Designing a nanobody against LURP-one-related 7

This site on Protein LURP-one-related 7, from Arabidopsis thaliana, poses a mixed chemical problem: oily leucines and phenylalanines lie among positively charged lysines and arginines, and a binder must accommodate both. All structures and outcomes here are computed predictions, untested by experiment.

Target sequence: MADSETPYHPDPEDLRRIPVDLFASKKLPGLSSGDLGFADSSEHLVFILRKSSSSLKSLLDSSGVPLFSISRLHNGVWELHKGDVEKRKDLVLTVKRTSKRFSKTESEVSFAGESSENLVIKGVPFQKSCTIYSQDSIVAQTSLMYKLRQIYVGRSKFRLTIFPGSIDHSLVVAMVAIFLQG

Starting nanobody: ELQLVESGGGLVQAGGSLTVSCAASGFTFDDYAMGWSRQAPGKERELVAGITSGGSTYYADTVKGRFTISRDNAKNTLYLQMNSLKPEDTAMYYCAADEIFGEWSDYDYWGQGTQVTVSG

A model of the two together, with the target as the first chain:
């Protein structure tokens, strides 16, 4: 039935939750050299992507606590596990490339466990272009920030927009990080 | 210490082919996004081709179908095979590396460049 619909219809702008923006940069207050930070619009760190070894990266919260470890298998499949690279716990999801035509790439996200529908990621990894779909709905999307001097100075900058009703934000960031490397 | 050294540039006639190479040292090559940019006299530097650590490639529209980027992780070497060369391909070609991601012309590290000259 219509269980997912809202019970009333005020002004459309009032009905919609605001998307959350995270800004990726290697130059943010409190960020260690070599890390990639994801910050809110006030430049407060929310997530940190850190290289742990040649094939492993960690996604950390703003306090540096490990949330996930990211690894690439020899067959090109990526795995996301809970916890630190040294104490990996449960597998959370895998990401596998399903199509590549010139620069355009498609990948499928498969969640560990039951009852989860797969997600599709499309974009151009080298150009920091990435859109995550749940069936016909957009979960998250990146955009380039190449001319926004007042917000960013330096290298490897982009904006990640996470739409309302989305999967946990740390998972979205992890999926983006995986796709843009592969 | 991270170093990128380009080689293989030279003079070639229009319609010809050339391969330029970039030897990398001082870092774990497999983990880096790599790219080729070029700059002609009086013009801005432009991204020509890129390849992620996972092997996804990118080509500028002006070179698509003529240029092929590749990497040999065992030799820590990046390649650009350039076919059907045109005078407008004349430029200094630069190798670049980015520790996590490639981005337009804003890589972490750059080489000194190798000159490619295409004569009509």

Residues are numbered sequentially along each chain, not by an antibody scheme. Each trial makes swaps in the template, the best nanobody so far, whose binding loops are CDR1, CDR2 and CDR3.

1. What comes of asparagine in place of Ala33 in CDR1, with valine in place of Ile100 and glutamate in place of Asp108 in CDR3? Result: The set is predicted to be very harmful. In the template, Ile100 rests on target Leu36 and Leu49, and Asp108 pairs with target Lys26. The variant cannot be placed reliably, so the cause is unclear.

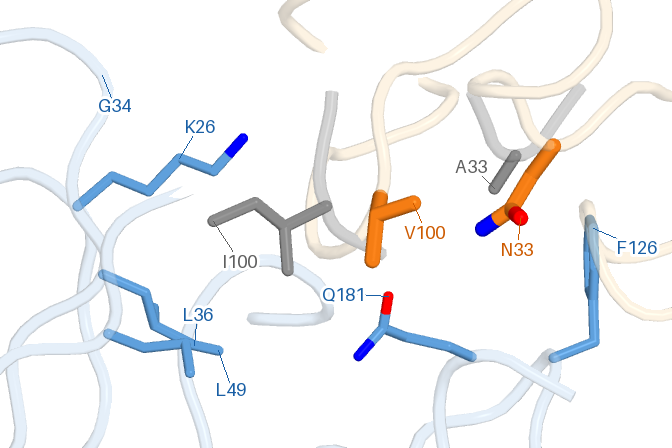
Valine in place of Ile100 and asparagine in place of Ala33 (old gray, new orange), with target Leu36, Leu49 and Phe126 in blue. Each close-up shows one of several predicted models, with close polar atoms joined by dashes; only those that persist from model to model count as bonds in the text.

2. How does CDR3 take glutamine in place of Glu99, tyrosine in place of Ile100 and phenylalanine in place of Tyr107? Result: These swaps are predicted to be helpful and enter the template. Tyr100 keeps isoleucine's leucine contacts, reaches target Asp35 and Lys57, and hydrogen-bonds to the target backbone at Gly34 and Leu49. Gln99 also bonds to Gly34, while Phe107 stays against target Phe126. The ring at 100 may fill the site better, though its effect is not isolated.

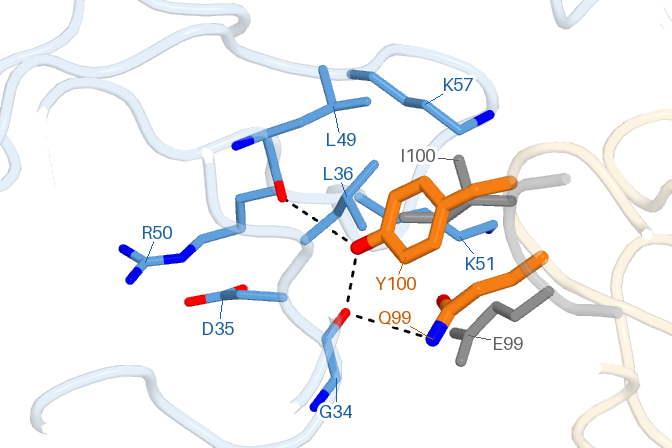
Tyrosine in place of Ile100 and glutamine in place of Glu99, with target Gly34, Leu36 and Leu49.

3. What about threonine in place of Ala97, glutamate in place of Gln99 and serine in place of Glu103, all in CDR3? Result: This is predicted to be harmful. Position 99 loses its bond to target Gly34, and Ser103 offers target Lys128 a hydrogen bond where glutamate made a salt bridge, plausibly a poorer match for lysine. Position 97 makes no lasting contact either way.

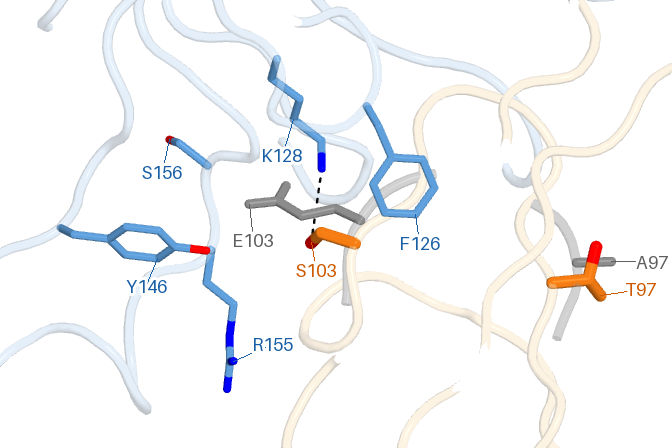
Serine in place of Glu103 and threonine in place of Ala97, with target Phe126 and Lys128.

4. How does CDR3 fare with serine in place of Gln99, aspartate in place of Glu103 and glutamate in place of Asp106? Result: The combination is predicted to be harmful. The bond from 99 to target Gly34 goes, and the shorter Asp103 meets target Ser156 instead of Lys128. Glu106 gains a salt bridge to target Lys27, apparently too little compensation.

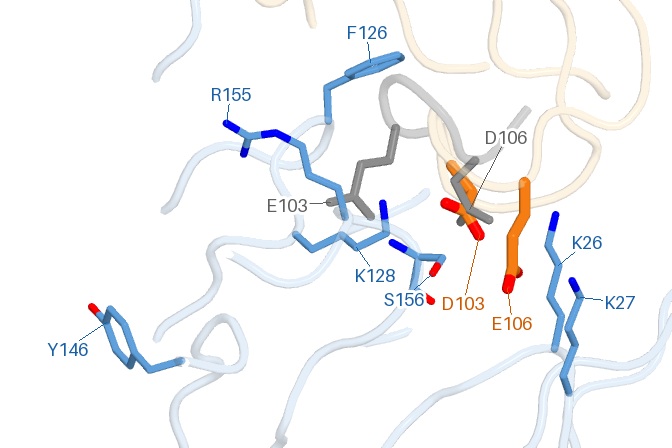
Aspartate in place of Glu103 and glutamate in place of Asp106, with target Lys27, Lys128 and Ser156.

5. What follows from arginine in place of Ala97, serine in place of Gln99, tryptophan in place of Tyr100 and tyrosine in place of Trp104? Result: Predicted to be helpful, these CDR3 swaps give a new template. The nanobody shifts, and Trp100 retains target Leu36, Leu49 and Lys57 while adding Lys26, although the bonds to target Gly34 vanish. The other new residues hardly meet the target, so the broad indole ring is a plausible but unproven cause.

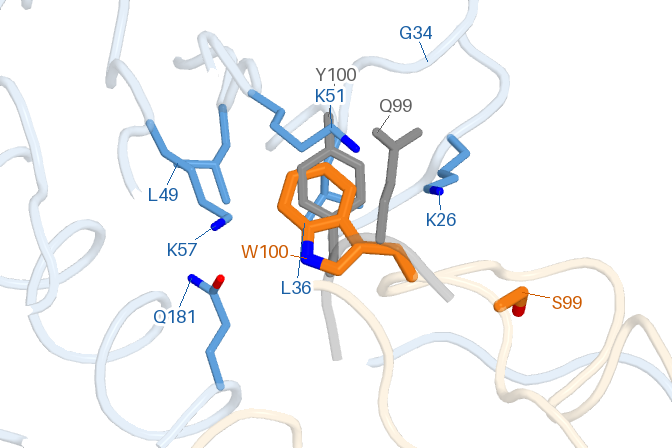
Tryptophan in place of Tyr100 and serine in place of Gln99, with target Lys26, Leu36 and Leu49.

6. What happens with glutamine in place of Asp31 and phenylalanine in place of Met34 in CDR1, plus leucine in place of Gly54 in CDR2? Result: Together they are predicted to be very harmful. Neutral Gln31 loses the salt bridge to target Lys51, while position 34 stays marginal. Leu54 meets target Arg72 and Trp78 but loses glycine's backbone bond to target Gln181. The pose moves, perhaps because leucine needs more room.

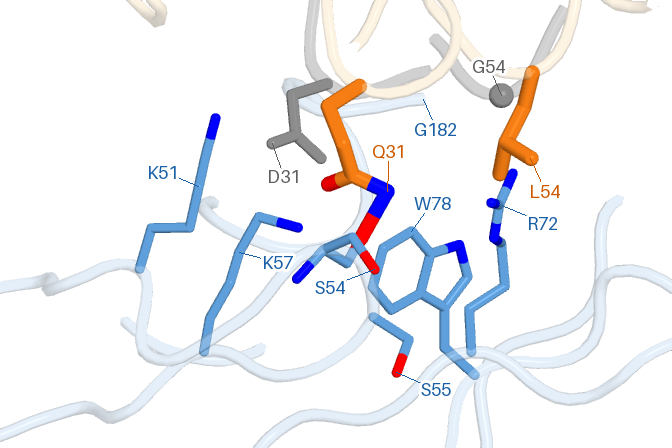
Leucine in place of Gly54 and glutamine in place of Asp31, with target Lys51, Arg72 and Trp78.

7. What of alanine in place of Arg97, leucine in place of Ser99 and leucine in place of Tyr104 in CDR3? Result: They are predicted to be harmless but no improvement, so the template stands. Unlike serine, Leu99 lies against target Lys51 and Lys57, while 97 and 104 remain largely unengaged. The shifted nanobody loses contacts with target Pro125 and Lys100, possibly cancelling the gain.

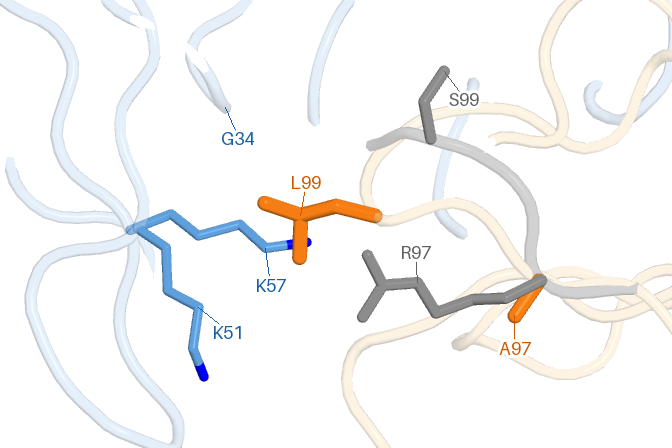
Leucine in place of Ser99 and alanine in place of Arg97, with target Lys51 and Lys57, the old binder overlaid on the new pose.

8. What is the effect of tyrosine in place of Thr57 in CDR2, with tryptophan in place of Asp98 and leucine in place of Asp106 in CDR3? Result: It is predicted to be very harmful. Template Thr57 bonds to the backbone of target Phe102, Asp98 pairs with target Lys128, and Asp106 only grazes the surface. Removing acids near lysines may be costly, but no dependable pose emerges to show why the design suffers.

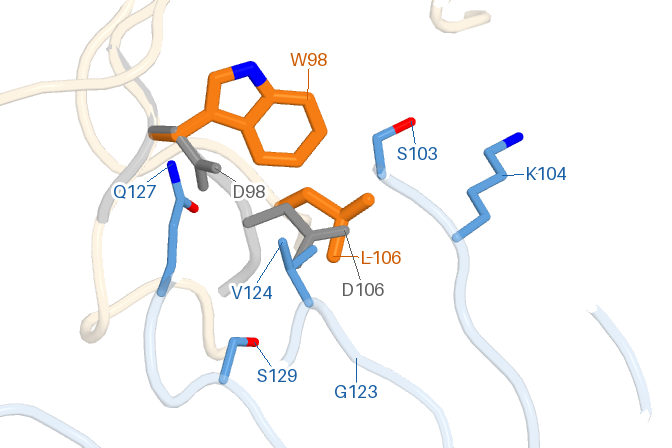
Leucine in place of Asp106 and tryptophan in place of Asp98, with target Lys104, Val124 and Gln127, the old binder overlaid on the new pose.

9. How about glutamate in place of Ser53 in CDR2, with alanine in place of Arg97 and glutamine in place of Ser99 in CDR3? Result: The swaps are predicted to be helpful and are carried forward. In a shifted pose, Glu53 still bonds to target Arg72 and Gln181 and adds a salt bridge to target Lys57, which serine cannot make. The backbone of Gln99 now reaches target Lys51. Gaining an acid and shedding an arginine may both suit this positive surface.

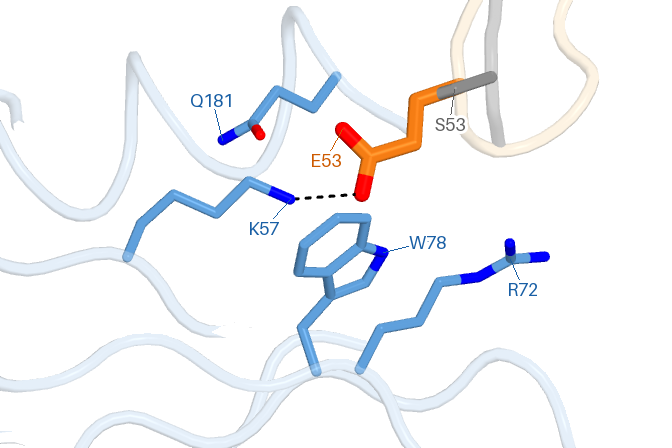
Glutamate in place of Ser53, with target Lys57, Arg72 and Gln181.

10. What comes of arginine in place of Phe27 in CDR1 and leucine in place of Tyr104 in CDR3? Result: The pair is predicted to be harmless, with no advantage, and is not kept. Neither residue at 27 engages the target steadily. Position 104 trades target Gln127 for Arg155, suggesting a tolerant spot.

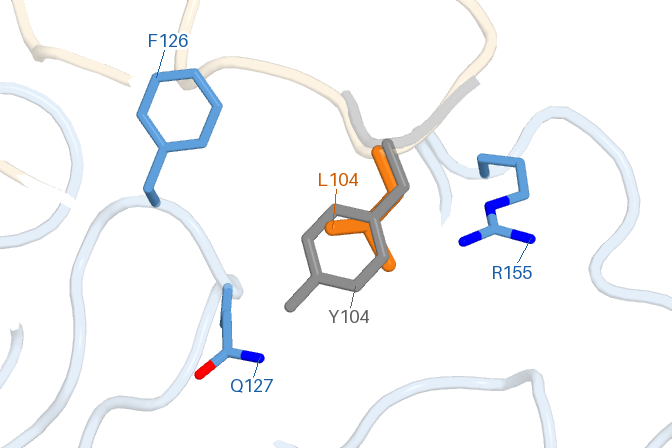
Leucine in place of Tyr104, with target Gln127 and Arg155.

11. What about serine in place of Asp30 in CDR1, with glutamate in place of Gln99 and leucine in place of Tyr104? Result: This set is predicted to be harmful. Position 30 stays unengaged, 99 keeps its backbone bond to target Lys51, and 104 moves from target Gln127 to Tyr146. These contacts explain little, though binder Glu53 also loses its salt bridge to target Lys57.

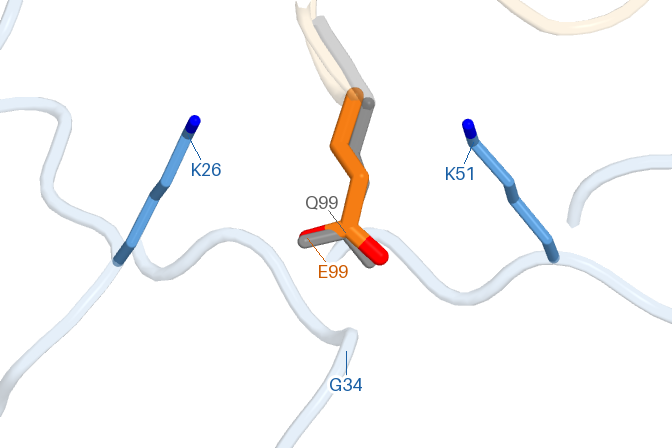
Glutamate in place of Gln99, with target Lys26, Gly34 and Lys51.

12. How does CDR3 take leucine in place of Tyr104 and tyrosine in place of Ser105? Result: The change is predicted to be harmless without helping, and the template remains. Position 104 leaves target Gln127 for Lys147, and the previously free 105 meets target Arg149. Binder Thr52 loses its hold on target Pro125 and Phe126, perhaps offsetting this.

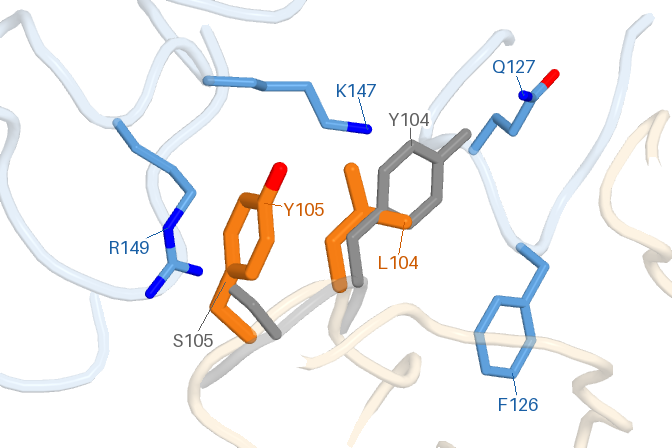
Leucine in place of Tyr104 and tyrosine in place of Ser105, with target Lys147 and Arg149.

13. What happens with aspartate in place of Gln99 and tryptophan in place of Gly102 in CDR3? Result: These are predicted to be very harmful. Asp99 turns a backbone bond with target Lys51 into a salt bridge. Trp102 leans on target Lys26, Lys27 and Lys157 but loses glycine's backbone bond to the last. Binder Asp31 and Leu47 part from target Lys57 and Phe126, respectively, so the added bulk may disturb the wider fit.

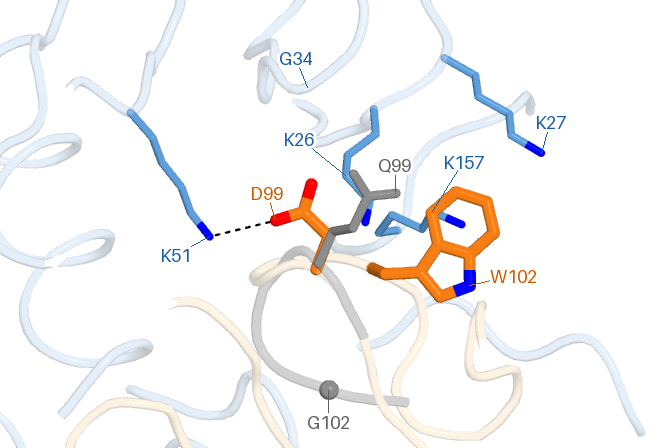
Tryptophan in place of Gly102 and aspartate in place of Gln99, with target Lys26, Lys51 and Lys157, the old binder overlaid on the new pose.

14. What follows from tyrosine in place of Thr57 in CDR2 and leucine in place of Trp100 in CDR3? Result: The pair is predicted to be very harmful. Leu100 keeps target Leu49 and Lys57 but loses target Leu36 and the bond to Gly34, as might be expected of a smaller, nonpolar side chain. Tyr57 rests on target Lys100, which threonine only brushes, and may share the blame.

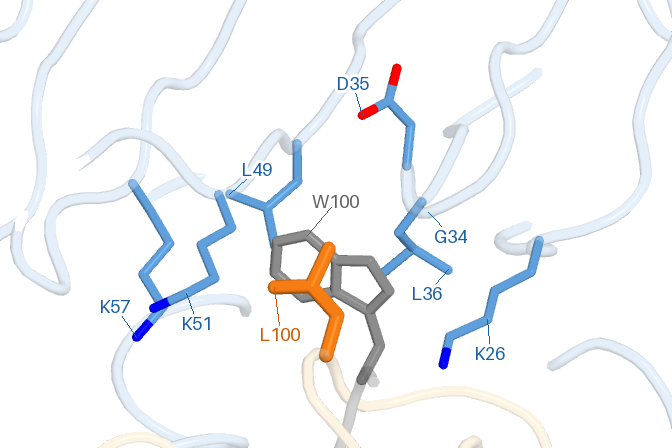
Leucine in place of Trp100, with target Gly34, Leu36 and Leu49.

The best design comes from trial 9 and is predicted to be far better than the start, from which it differs by Glu53, Gln99, Trp100, Tyr104 and Phe107.

Final nanobody: ELQLVESGGGLVQAGGSLTVSCAASGFTFDDYAMGWSRQAPGKERELVAGITEGGSTYYADTVKGRFTISRDNAKNTLYLQMNSLKPEDTAMYYCAADQWFGEYSDFDYWGQGTQVTVSG

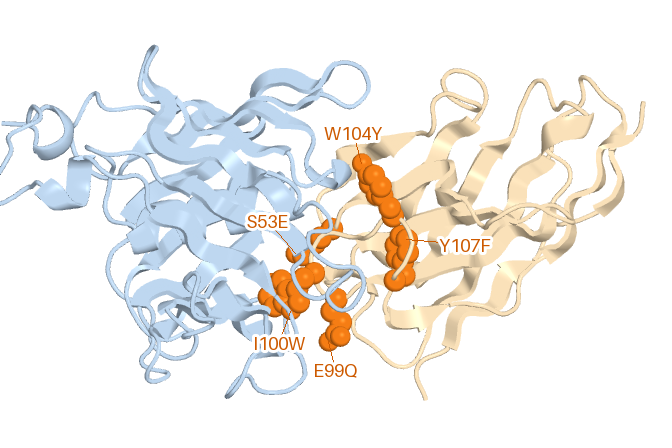
The final complex, with the target pale blue, the binder pale orange and side chains differing from the start as orange spheres.

The predictions favor a large aromatic at binder position 100, over target Leu36 and Leu49, beside binder Phe101 against target Phe158 and Leu180. Binder Leu47, Thr52 and Tyr58 cover target Phe126, though these three and Phe101 are never varied. Around this core, the predictions favor acids at binder 31, 53, 98, 103 and 108 to pair with target lysines, and a neutral residue at 99. Position 104 appears tolerant. Because swaps always come in groups, the warnings are inferences: avoid acids at 99, smaller aliphatic residues at 100, tyrosine at 57, and bulky replacements for binder Gly54 and Gly102, whose backbones bond directly to the target.